Nanobody design against a Bacillus YqzH-like protein

The nanobody covers a mostly helical face of the Bacillus YqzH-like protein, where aromatic and aliphatic side chains lie among charged ones, next to a short loop carrying a lysine. All structures and binding outcomes here are computed from modeled complexes, and none is measured.

Target sequence: MEKPLIAKMIRNSLYQYQHTIDSIPLTKADYDYLSERILHLYHNGKGELHEIVEDVVYEYLTQNEE

Starting nanobody: QVQLQESGGGLVQAGGSLRLSCAASGSISHILTRDWDRQAPGKQRELVATITSSGRINYADSVKGRFTISRDNAKNTVYLQMNSLKPEDTAVYYCNADLFWFPGPPQTYWGQGTQVTVSS

A model of the two together, with the target as the first chain:
């Protein structure tokens, strides 16, 4: 249940960085995987859900740079 | 491999202060969070404080206003300043680091722990 909501939050966060769908080709399985990682951090008390989504999206975007 | 080393624990009277340190070494890129957790005898481990790579901070309700997490990126060290200590703060304090890699399995590393004992 929470994973579809989190996937929307991930997409909204990516959009704020002005990435188009072509520049970030995440599959449904990728969104599900990221949502599981975000939920793990949330349930361990590491922040509010939207804050953790922003942290994870930022790290995702920066880890792929050379 | 990330290695974490805690220090600064000890015996202190109630109302006193201690400052814990957690130095990180090894492959320290991609750390998403640095945490302090604690475990008292006979109890479950609980999160005390966390700081993210962006600098965002959260505390457990039981320590808010008394404990402060901070970091020194030049030394790859996080600190826990513990003020107004109470006997119920007595525990082994652990630092840990959660890494973020995508795609890739989650990785969490723990220190060995440092004892904090608060006498009444």
């Amino acid at each position: 249940m929470e994973k579809p909501l989190i996937a929307k939050m991930i997409r909204n966060s990516l959009y704020q960085y002005q990435h188009t769908i072509d520049s970030i080709p995440l599959t449904k399985a990728d969104y599900d995987y990221l949502s599981e990682r975000i939920l793990h951090l949330y349930h361990n008390g590491k922040g509010e859900l939207h804050e953790i989504v922003e942290d994870v999206v930022y790290e995702y975007l920066t880890q792929n740079e050379e | 491999q990330v290695q974490l080393q805690e220090s600064g624990g000890g015996l202190v009277q109630a109302g006193g202060s201690l400052r814990l340190s957690c130095a990180a070494s090894g492959s320290i890129s991609h750390i998403l969070t640095r945490d302090w957790d604690r475990q008292a005898p006979g109890k479950q481990r609980e999160l005390v404080a966390t700081i993210t790579s962006s600098g965002r901070i959260n505390y457990a309700d039981s320590v808010k206003g008394r404990f402060t997490i901070s970091r020194d990126n030049a030394k790859n060290t996080v600190y826990l300043q513990m003020n107004s200590l109470k006997p119920e703060d007595t525990a082994v304090y652990y630092c840990n680091a959660d890494l973020f890699w995508f795609p890739g399995p989650p990785q969490t590393y723990w220190g060995q722990g440092t004892q904090v004992t608060v006498s009444s």

Numbering runs sequentially along each chain and follows no antibody scheme. Among the binder's three recognition loops, CDR1 reaches target K46 and E59, CDR2 meets the acidic target residues E51, D55 and E59, and CDR3 covers target Y33, L34 and Y60. Each trial alters the working design, the best so far, which is initially this nanobody.

Trial 1. Should T33->Y, S54->Y and R56->F be made, recognition of the target is predicted to deteriorate sharply. Binder T33 in CDR1 hydrogen-bonds to target K46. In CDR2, S54 hydrogen-bonds to target D55, and R56 forms salt bridges with target E51 and D55. The variant has no reliable modeled placement, but bulky, uncharged rings plausibly suit this charged patch poorly. The swaps are dropped.

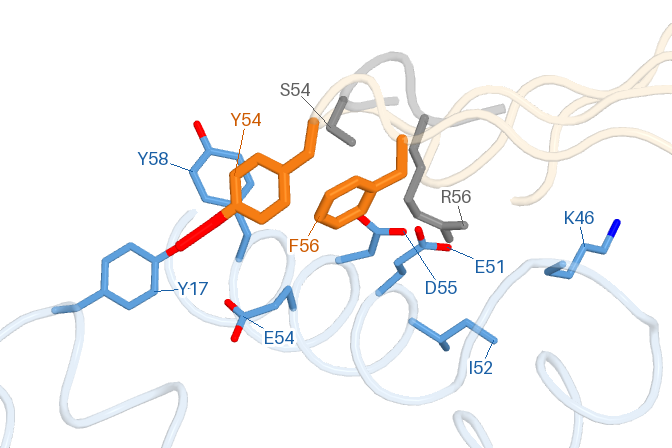
R56->F and S54->Y near target K46, E51 and D55, with old side chains gray, new ones orange and target residues blue. In every panel, a dashed line is a polar contact in that particular model; the text goes by what most predictions agree on, which may be fewer bonds.

Trial 2. The set R56->A, L99->I and P105->V is evaluated for binding, and the predicted call is strongly unfavorable. Binder L99 in CDR3 bonds to target R37 through its backbone, and P105 only grazes target Y33. The new complex is uncertain. Alanine cannot replace the salt bridges of binder R56, a likely but unisolated cause, and the working design stands.

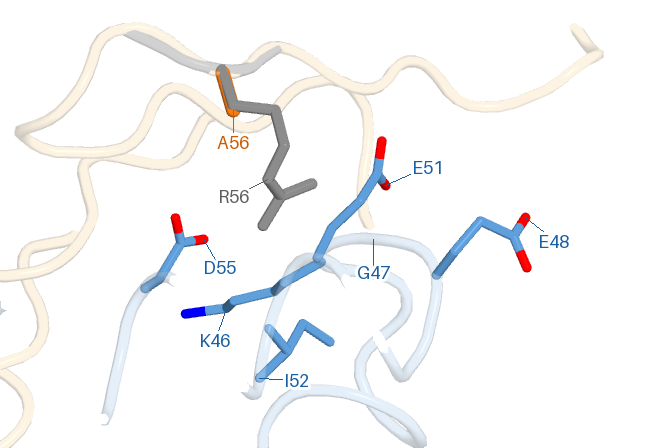
R56->A near target K46, E51 and D55, with the variant laid onto the earlier design's pose.

Trial 3. As a result of T52->A, W101->S and P105->V, predicted affinity roughly holds. Binder A52 only brushes target D55, where threonine packed, and V105 has no steady partner. The backbone hydrogen bond at binder position 101 moves from target R37 to Y33. Such bonds need no particular side chain, which may explain the tolerance. Without a gain, the swaps are not kept.

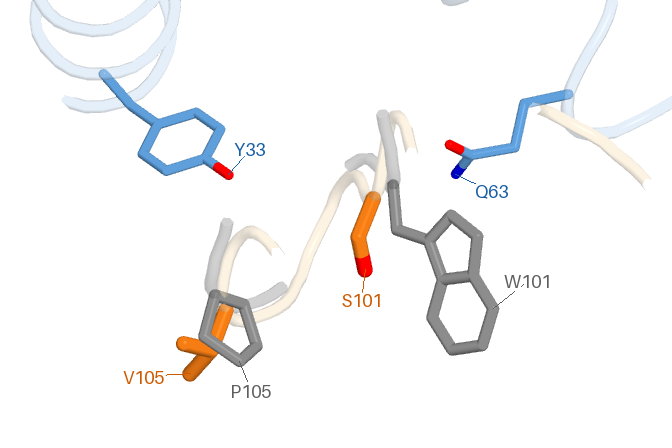
W101->S and P105->V near target Y33 and Q63.

Trial 4. The combination I31->Y, P103->L and G104->S is likely an improvement in predicted binding. In CDR3, L103 rests against target Y33, where proline had no steady contact, and S104 preserves a backbone hydrogen bond to that tyrosine. Binder Y31 skims target E59, while neighboring H30 gains a hydrogen bond to it. Covering an aromatic ring with leucine may help, though the credit is shared. This becomes the working design.

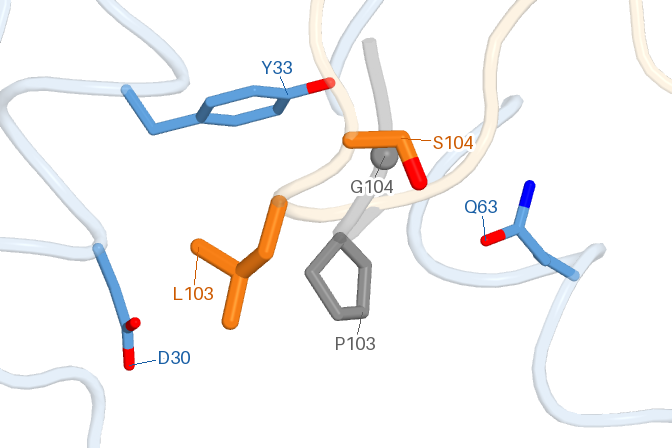
G104->S and P103->L near target D30, Y33 and Q63.

Trial 5. Should S53->R, I57->T and W101->R be made, recognition is expected to improve. Binder S53 in CDR2 hydrogen-bonds to target E59; the longer, positive arginine lies against that glutamate, forms a salt bridge with it and hydrogen-bonds to target T62. This charge pairing is a plausible contributor, since binder position 57 makes no steady contact and R101 simply retains a backbone bond to target Y33. All three swaps carry forward.

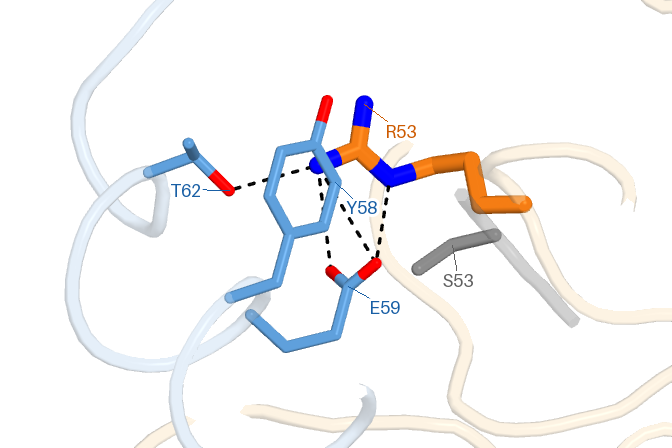
S53->R near target Y58, E59 and T62.

Trial 6. When T50->I, F102->I and L103->M are evaluated for binding, the computed call is strongly unfavorable. Binder F102 spans target D30, Y33, L34 and Y60. Isoleucine gains a backbone bond to target Q63 but no longer reaches D30 or L34. Binder I50 and M103 keep their predecessors' partners, so the missing ring is the leading suspect. The working design stays.

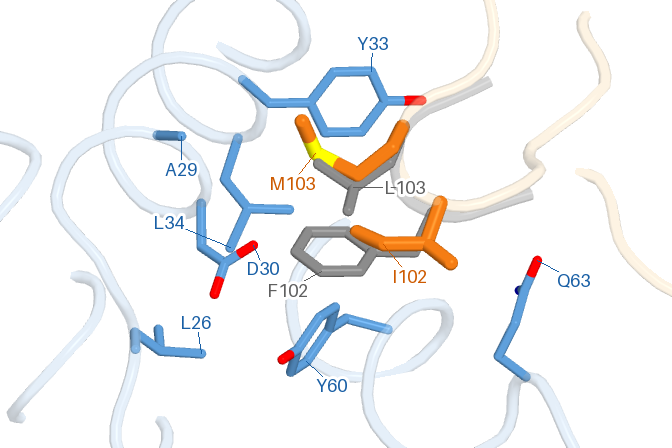
F102->I and L103->M near target D30, Y33, L34 and Y60.

Trial 7. As a result of T52->F, N96->D and F102->G, predicted affinity falls steeply. With no dependable model of the variant, only the old contacts offer clues. Glycine removes the broad packing surface of binder F102, and a ring replacing T52 may crowd target D55. Binder N96 has only a glancing contact with target K46 to lose. None of the swaps is kept.

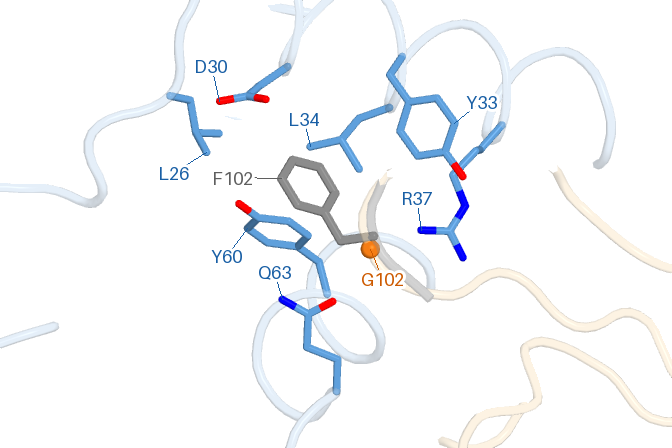
F102->G near target D30, Y33, L34 and Y60.

Trial 8. Together, S29->G, N58->K and T108->V are likely an improvement in modeled binding. Binder K58 in CDR2 keeps asparagine's hydrogen bond to the target G45 backbone but gives up its packing against K46. Binder positions 29 and 108 have no steady partners. Elsewhere, binder S54 gains packing against target Y58 and F102 a backbone bond to target Q63, while T33 releases target K46. These mixed changes do not clearly explain the gain. The variant becomes the working design.

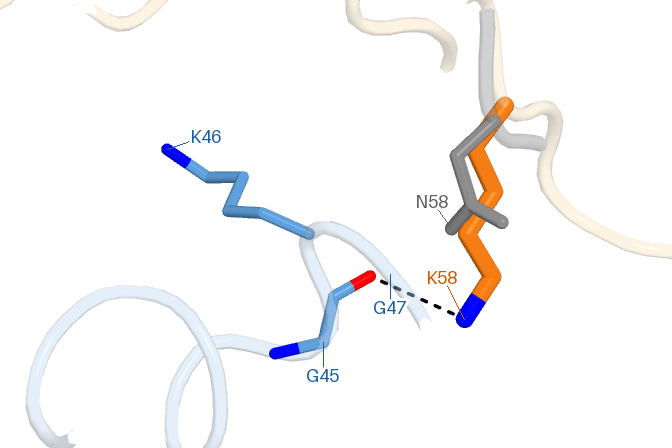
N58->K near target G45, K46 and G47.

Trial 9. Should L32->Q, T50->S and F100->Y be made, recognition is predicted to deteriorate greatly. Binder L32 in CDR1 nestles among target R37, L41, V56 and E59, T50 meets target K46, and F100 lies against target Y33, L34 and Y60, among others. Each swap adds polarity where side chains pack, a possible penalty, though the variant cannot be placed with confidence. It is set aside.

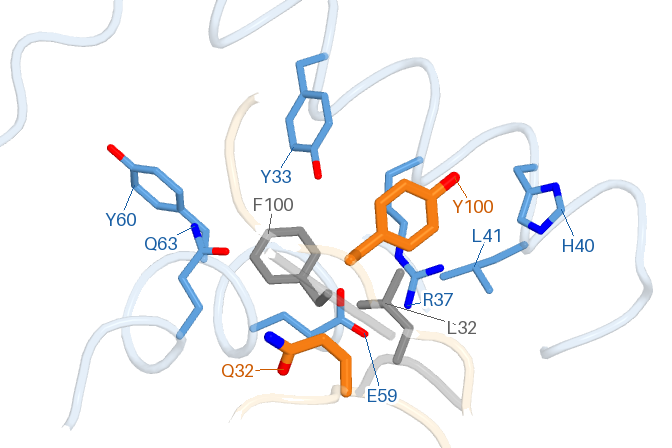
F100->Y and L32->Q near target Y33, R37, L41 and Y60.

Trial 10. The set Y31->F, R53->Q and S104->P is evaluated for binding, and the prediction is strongly unfavorable. Neutral binder Q53 still touches target E59 but loses the salt bridge and the hydrogen bond to target T62. Binder P104, lacking a backbone amide hydrogen, packs against target Y33 without the former bond. F31 skims target E59 much as tyrosine did, so the lost polar interactions seem the likelier cause. The swaps are discarded.

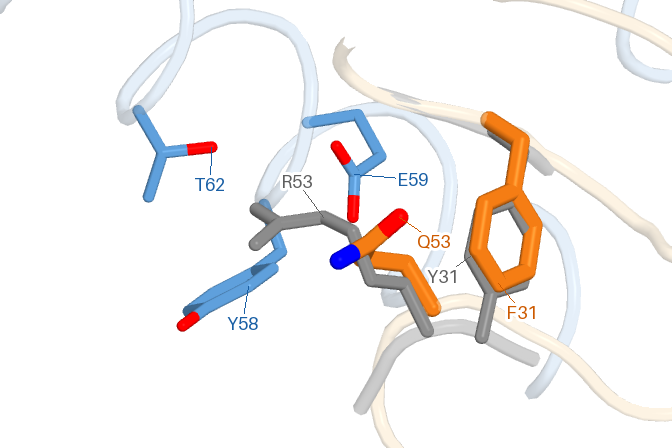
R53->Q and Y31->F near target Y58, E59 and T62.

Trial 11. As a result of L32->A, S54->M and D98->E, computed affinity decreases. Binder A32 loses leucine's packing, including that against target L41 and V56, and nearby H30 lets go of target E59, T62 and Q63. Binder E98 preserves a salt bridge to target R37, and M54 extends from target Y58 to E54 and D55. That added contact apparently cannot offset the CDR1 losses, and the working design remains.

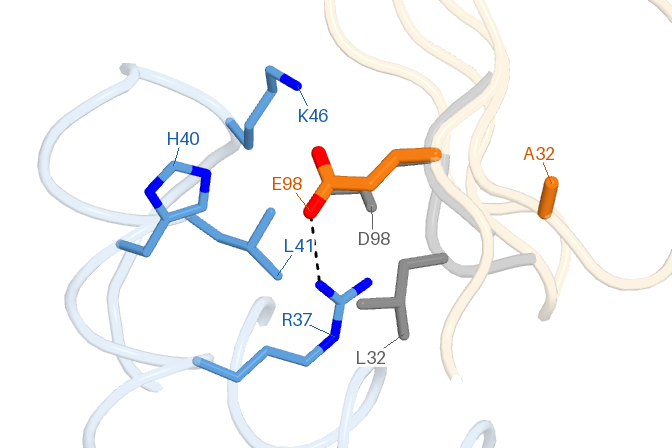
L32->A and D98->E near target R37, H40, L41 and K46, with the old binder laid onto the new pose.

Trial 12. The combination L32->F, L99->E and S104->Q is likely a major setback for predicted binding. Binder L99 and S104 bond through their backbones to target R37 and Y33, respectively, and no trustworthy complex shows what replaces this. Phenylalanine may overfill the space of binder L32, or the new charge may disturb CDR3. The swaps are dropped.

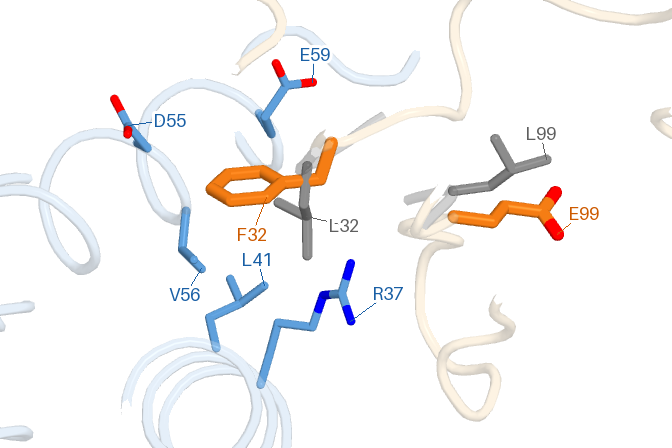
L32->F and L99->E near target R37, L41, V56 and E59.

Trial 13. Should T50->I, F100->I and L103->V be made, modeled recognition will deteriorate sharply. Binder I100 only grazes the patch around target Y33 and L34 that phenylalanine covered, and the shorter V103 loses steady contact with target Y33. Binder F102 also slips off target L34, while I50 still meets target K46. Looser CDR3 packing is a reasonable explanation. Nothing carries forward.

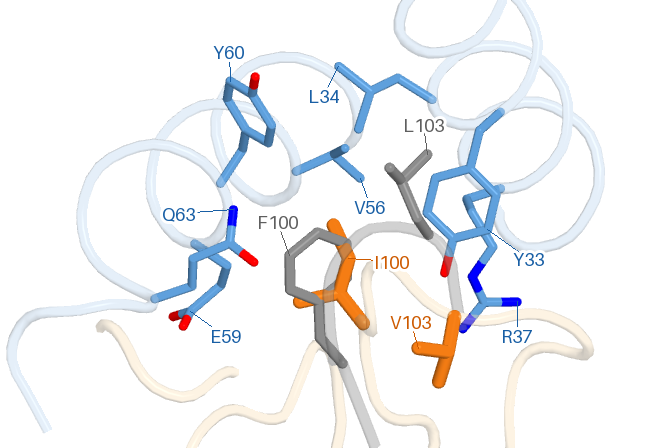
F100->I and L103->V near target Y33, L34, Y60 and Q63.

Trial 14. When H30->K, T50->W and L99->N are evaluated for binding, the predicted call is strongly unfavorable. Binder H30 hydrogen-bonds to target E59 and leans on T62 and Q63. Lysine could pair with glutamate yet fit less well than the ring, and tryptophan may crowd target K46. The variant's position is too uncertain to settle the cause, and it is not kept.

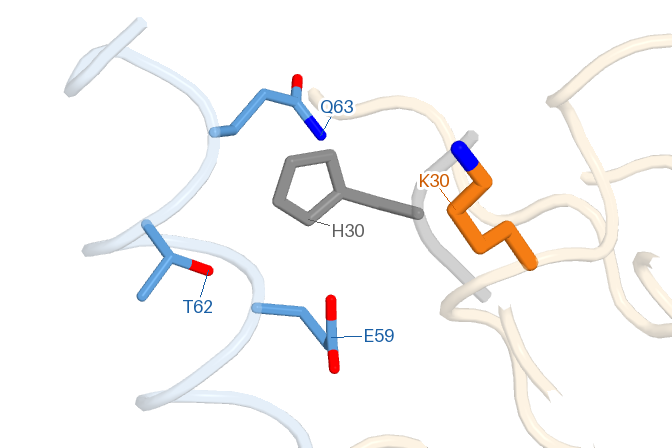
H30->K near target E59, T62 and Q63, with the variant laid onto the earlier design's pose.

Trial 15. As a result of Y31->D, K58->T and L103->D, expected affinity drops greatly. Binder Y31 lies near target E59, and L103 covers target Y33 close to D30, so both aspartates may face like charges. Threonine may also fall short of the target G45 backbone. No reliable model of the complex confirms these ideas, and the working design stands.

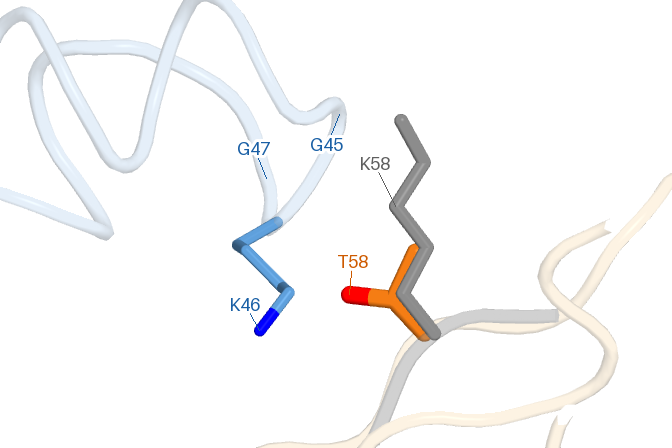
K58->T near target G45, K46 and G47.

Trial 16. Together, L99->D, F100->I and F102->I are likely a severe setback for computed binding. They remove both CDR3 rings that cover target Y33, L34 and Y60 and add a charge next door. The new contacts are unresolved, but the result agrees with the earlier trials containing either isoleucine. The swaps are discarded.

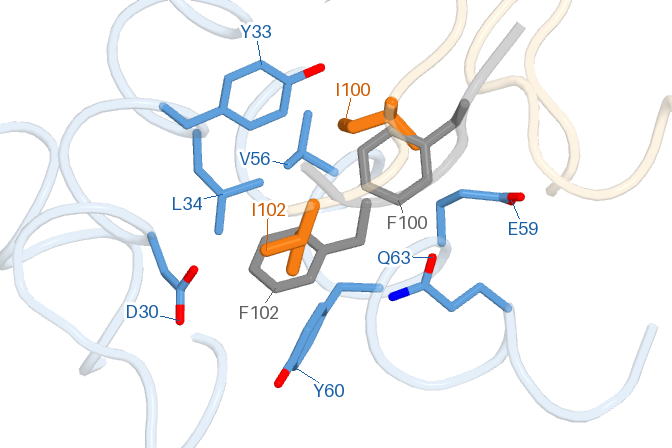
F100->I and F102->I near target Y33, L34, Y60 and Q63.

Trial 17. Should F102->R, L103->G and S104->V be made, recognition is predicted to deteriorate. Binder R102 stays against target Y60 and adds a hydrogen bond to target N64, but leaves D30, Y33 and L34. Binder G103 loses target Y33 too, although V104 keeps its backbone bond there. The new polar contact seems insufficient to repay the lost packing, so the working design is unchanged.

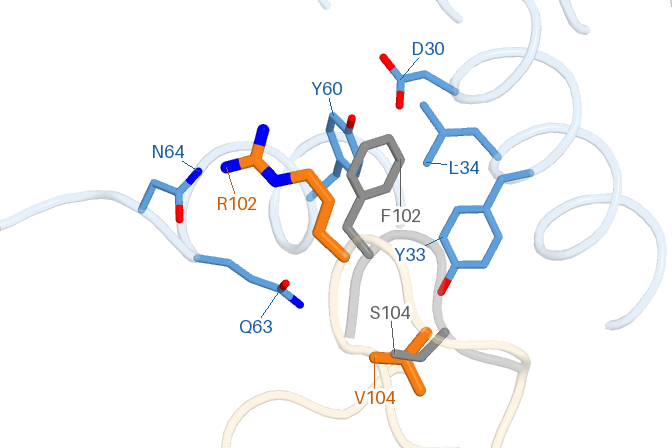
F102->R and S104->V near target Y33, Y60, Q63 and N64.

Trial 18. The set L99->T, F102->M and L103->I is evaluated for binding, and the computed call is strongly unfavorable. Binder T99 retains the backbone bond to target R37. M102 covers much of phenylalanine's site but misses target L34 and the backbone bond to target Q63. Binder I103 loses its packing against target Y33, and S104 its bond there. Shape therefore appears to matter as well as hydrophobicity. These swaps are not kept.

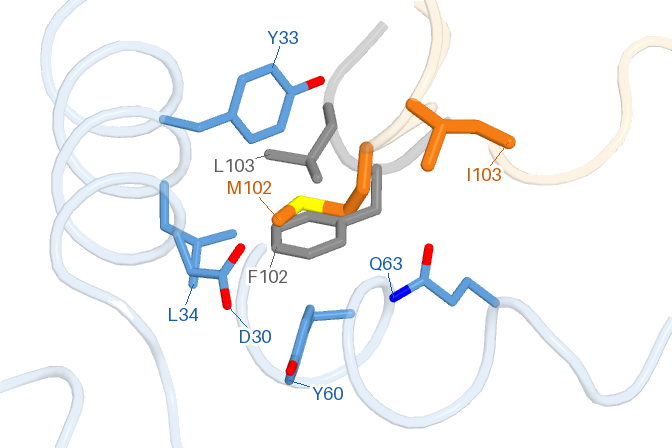
F102->M and L103->I near target D30, Y33, L34 and Y60.

The best design overall comes from trial 8 and carries S29->G, I31->Y, S53->R, I57->T, N58->K, W101->R, P103->L, G104->S and T108->V. It is predicted to bind far better than the start, with moderate confidence in the modeled interface.

Final nanobody: QVQLQESGGGLVQAGGSLRLSCAASGSIGHYLTRDWDRQAPGKQRELVATITRSGRTKYADSVKGRFTISRDNAKNTVYLQMNSLKPEDTAVYYCNADLFRFLSPPQVYWGQGTQVTVSS

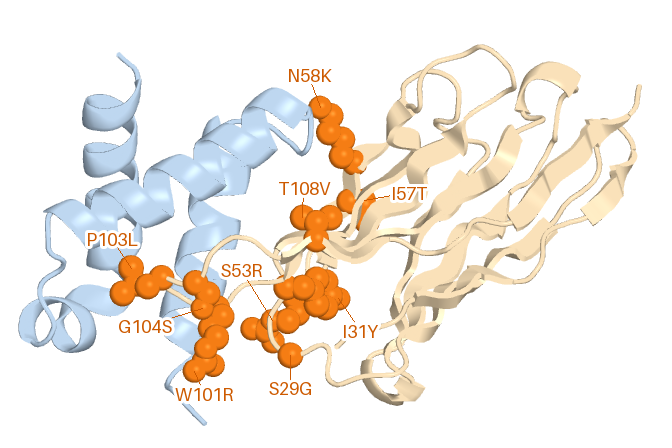
The whole final complex, with the target pale blue, the binder pale orange and side chains that differ from the start as orange spheres.

Because every swap comes with others, preferences at single positions are inferences. The predictions favor phenylalanines at binder positions 100 and 102 over target Y33, L34 and Y60, leucine at binder 103 against target Y33, and a CDR3 backbone free to hydrogen-bond with target Y33, R37 and Q63. In CDR1, they favor leucine at 32 against target L41 and V56, and histidine at 30 beside target E59.

Around this packing, they favor complementary charges: binder R53 for target E59, binder R56 for target E51 and D55, and acidic binder residues at 35 and 98 for target K46 and R37. They disfavor sets of swaps that remove those arginines or phenylalanines, change the size or branching of those leucines, put proline at binder 104, or bring acidic side chains toward the target's own.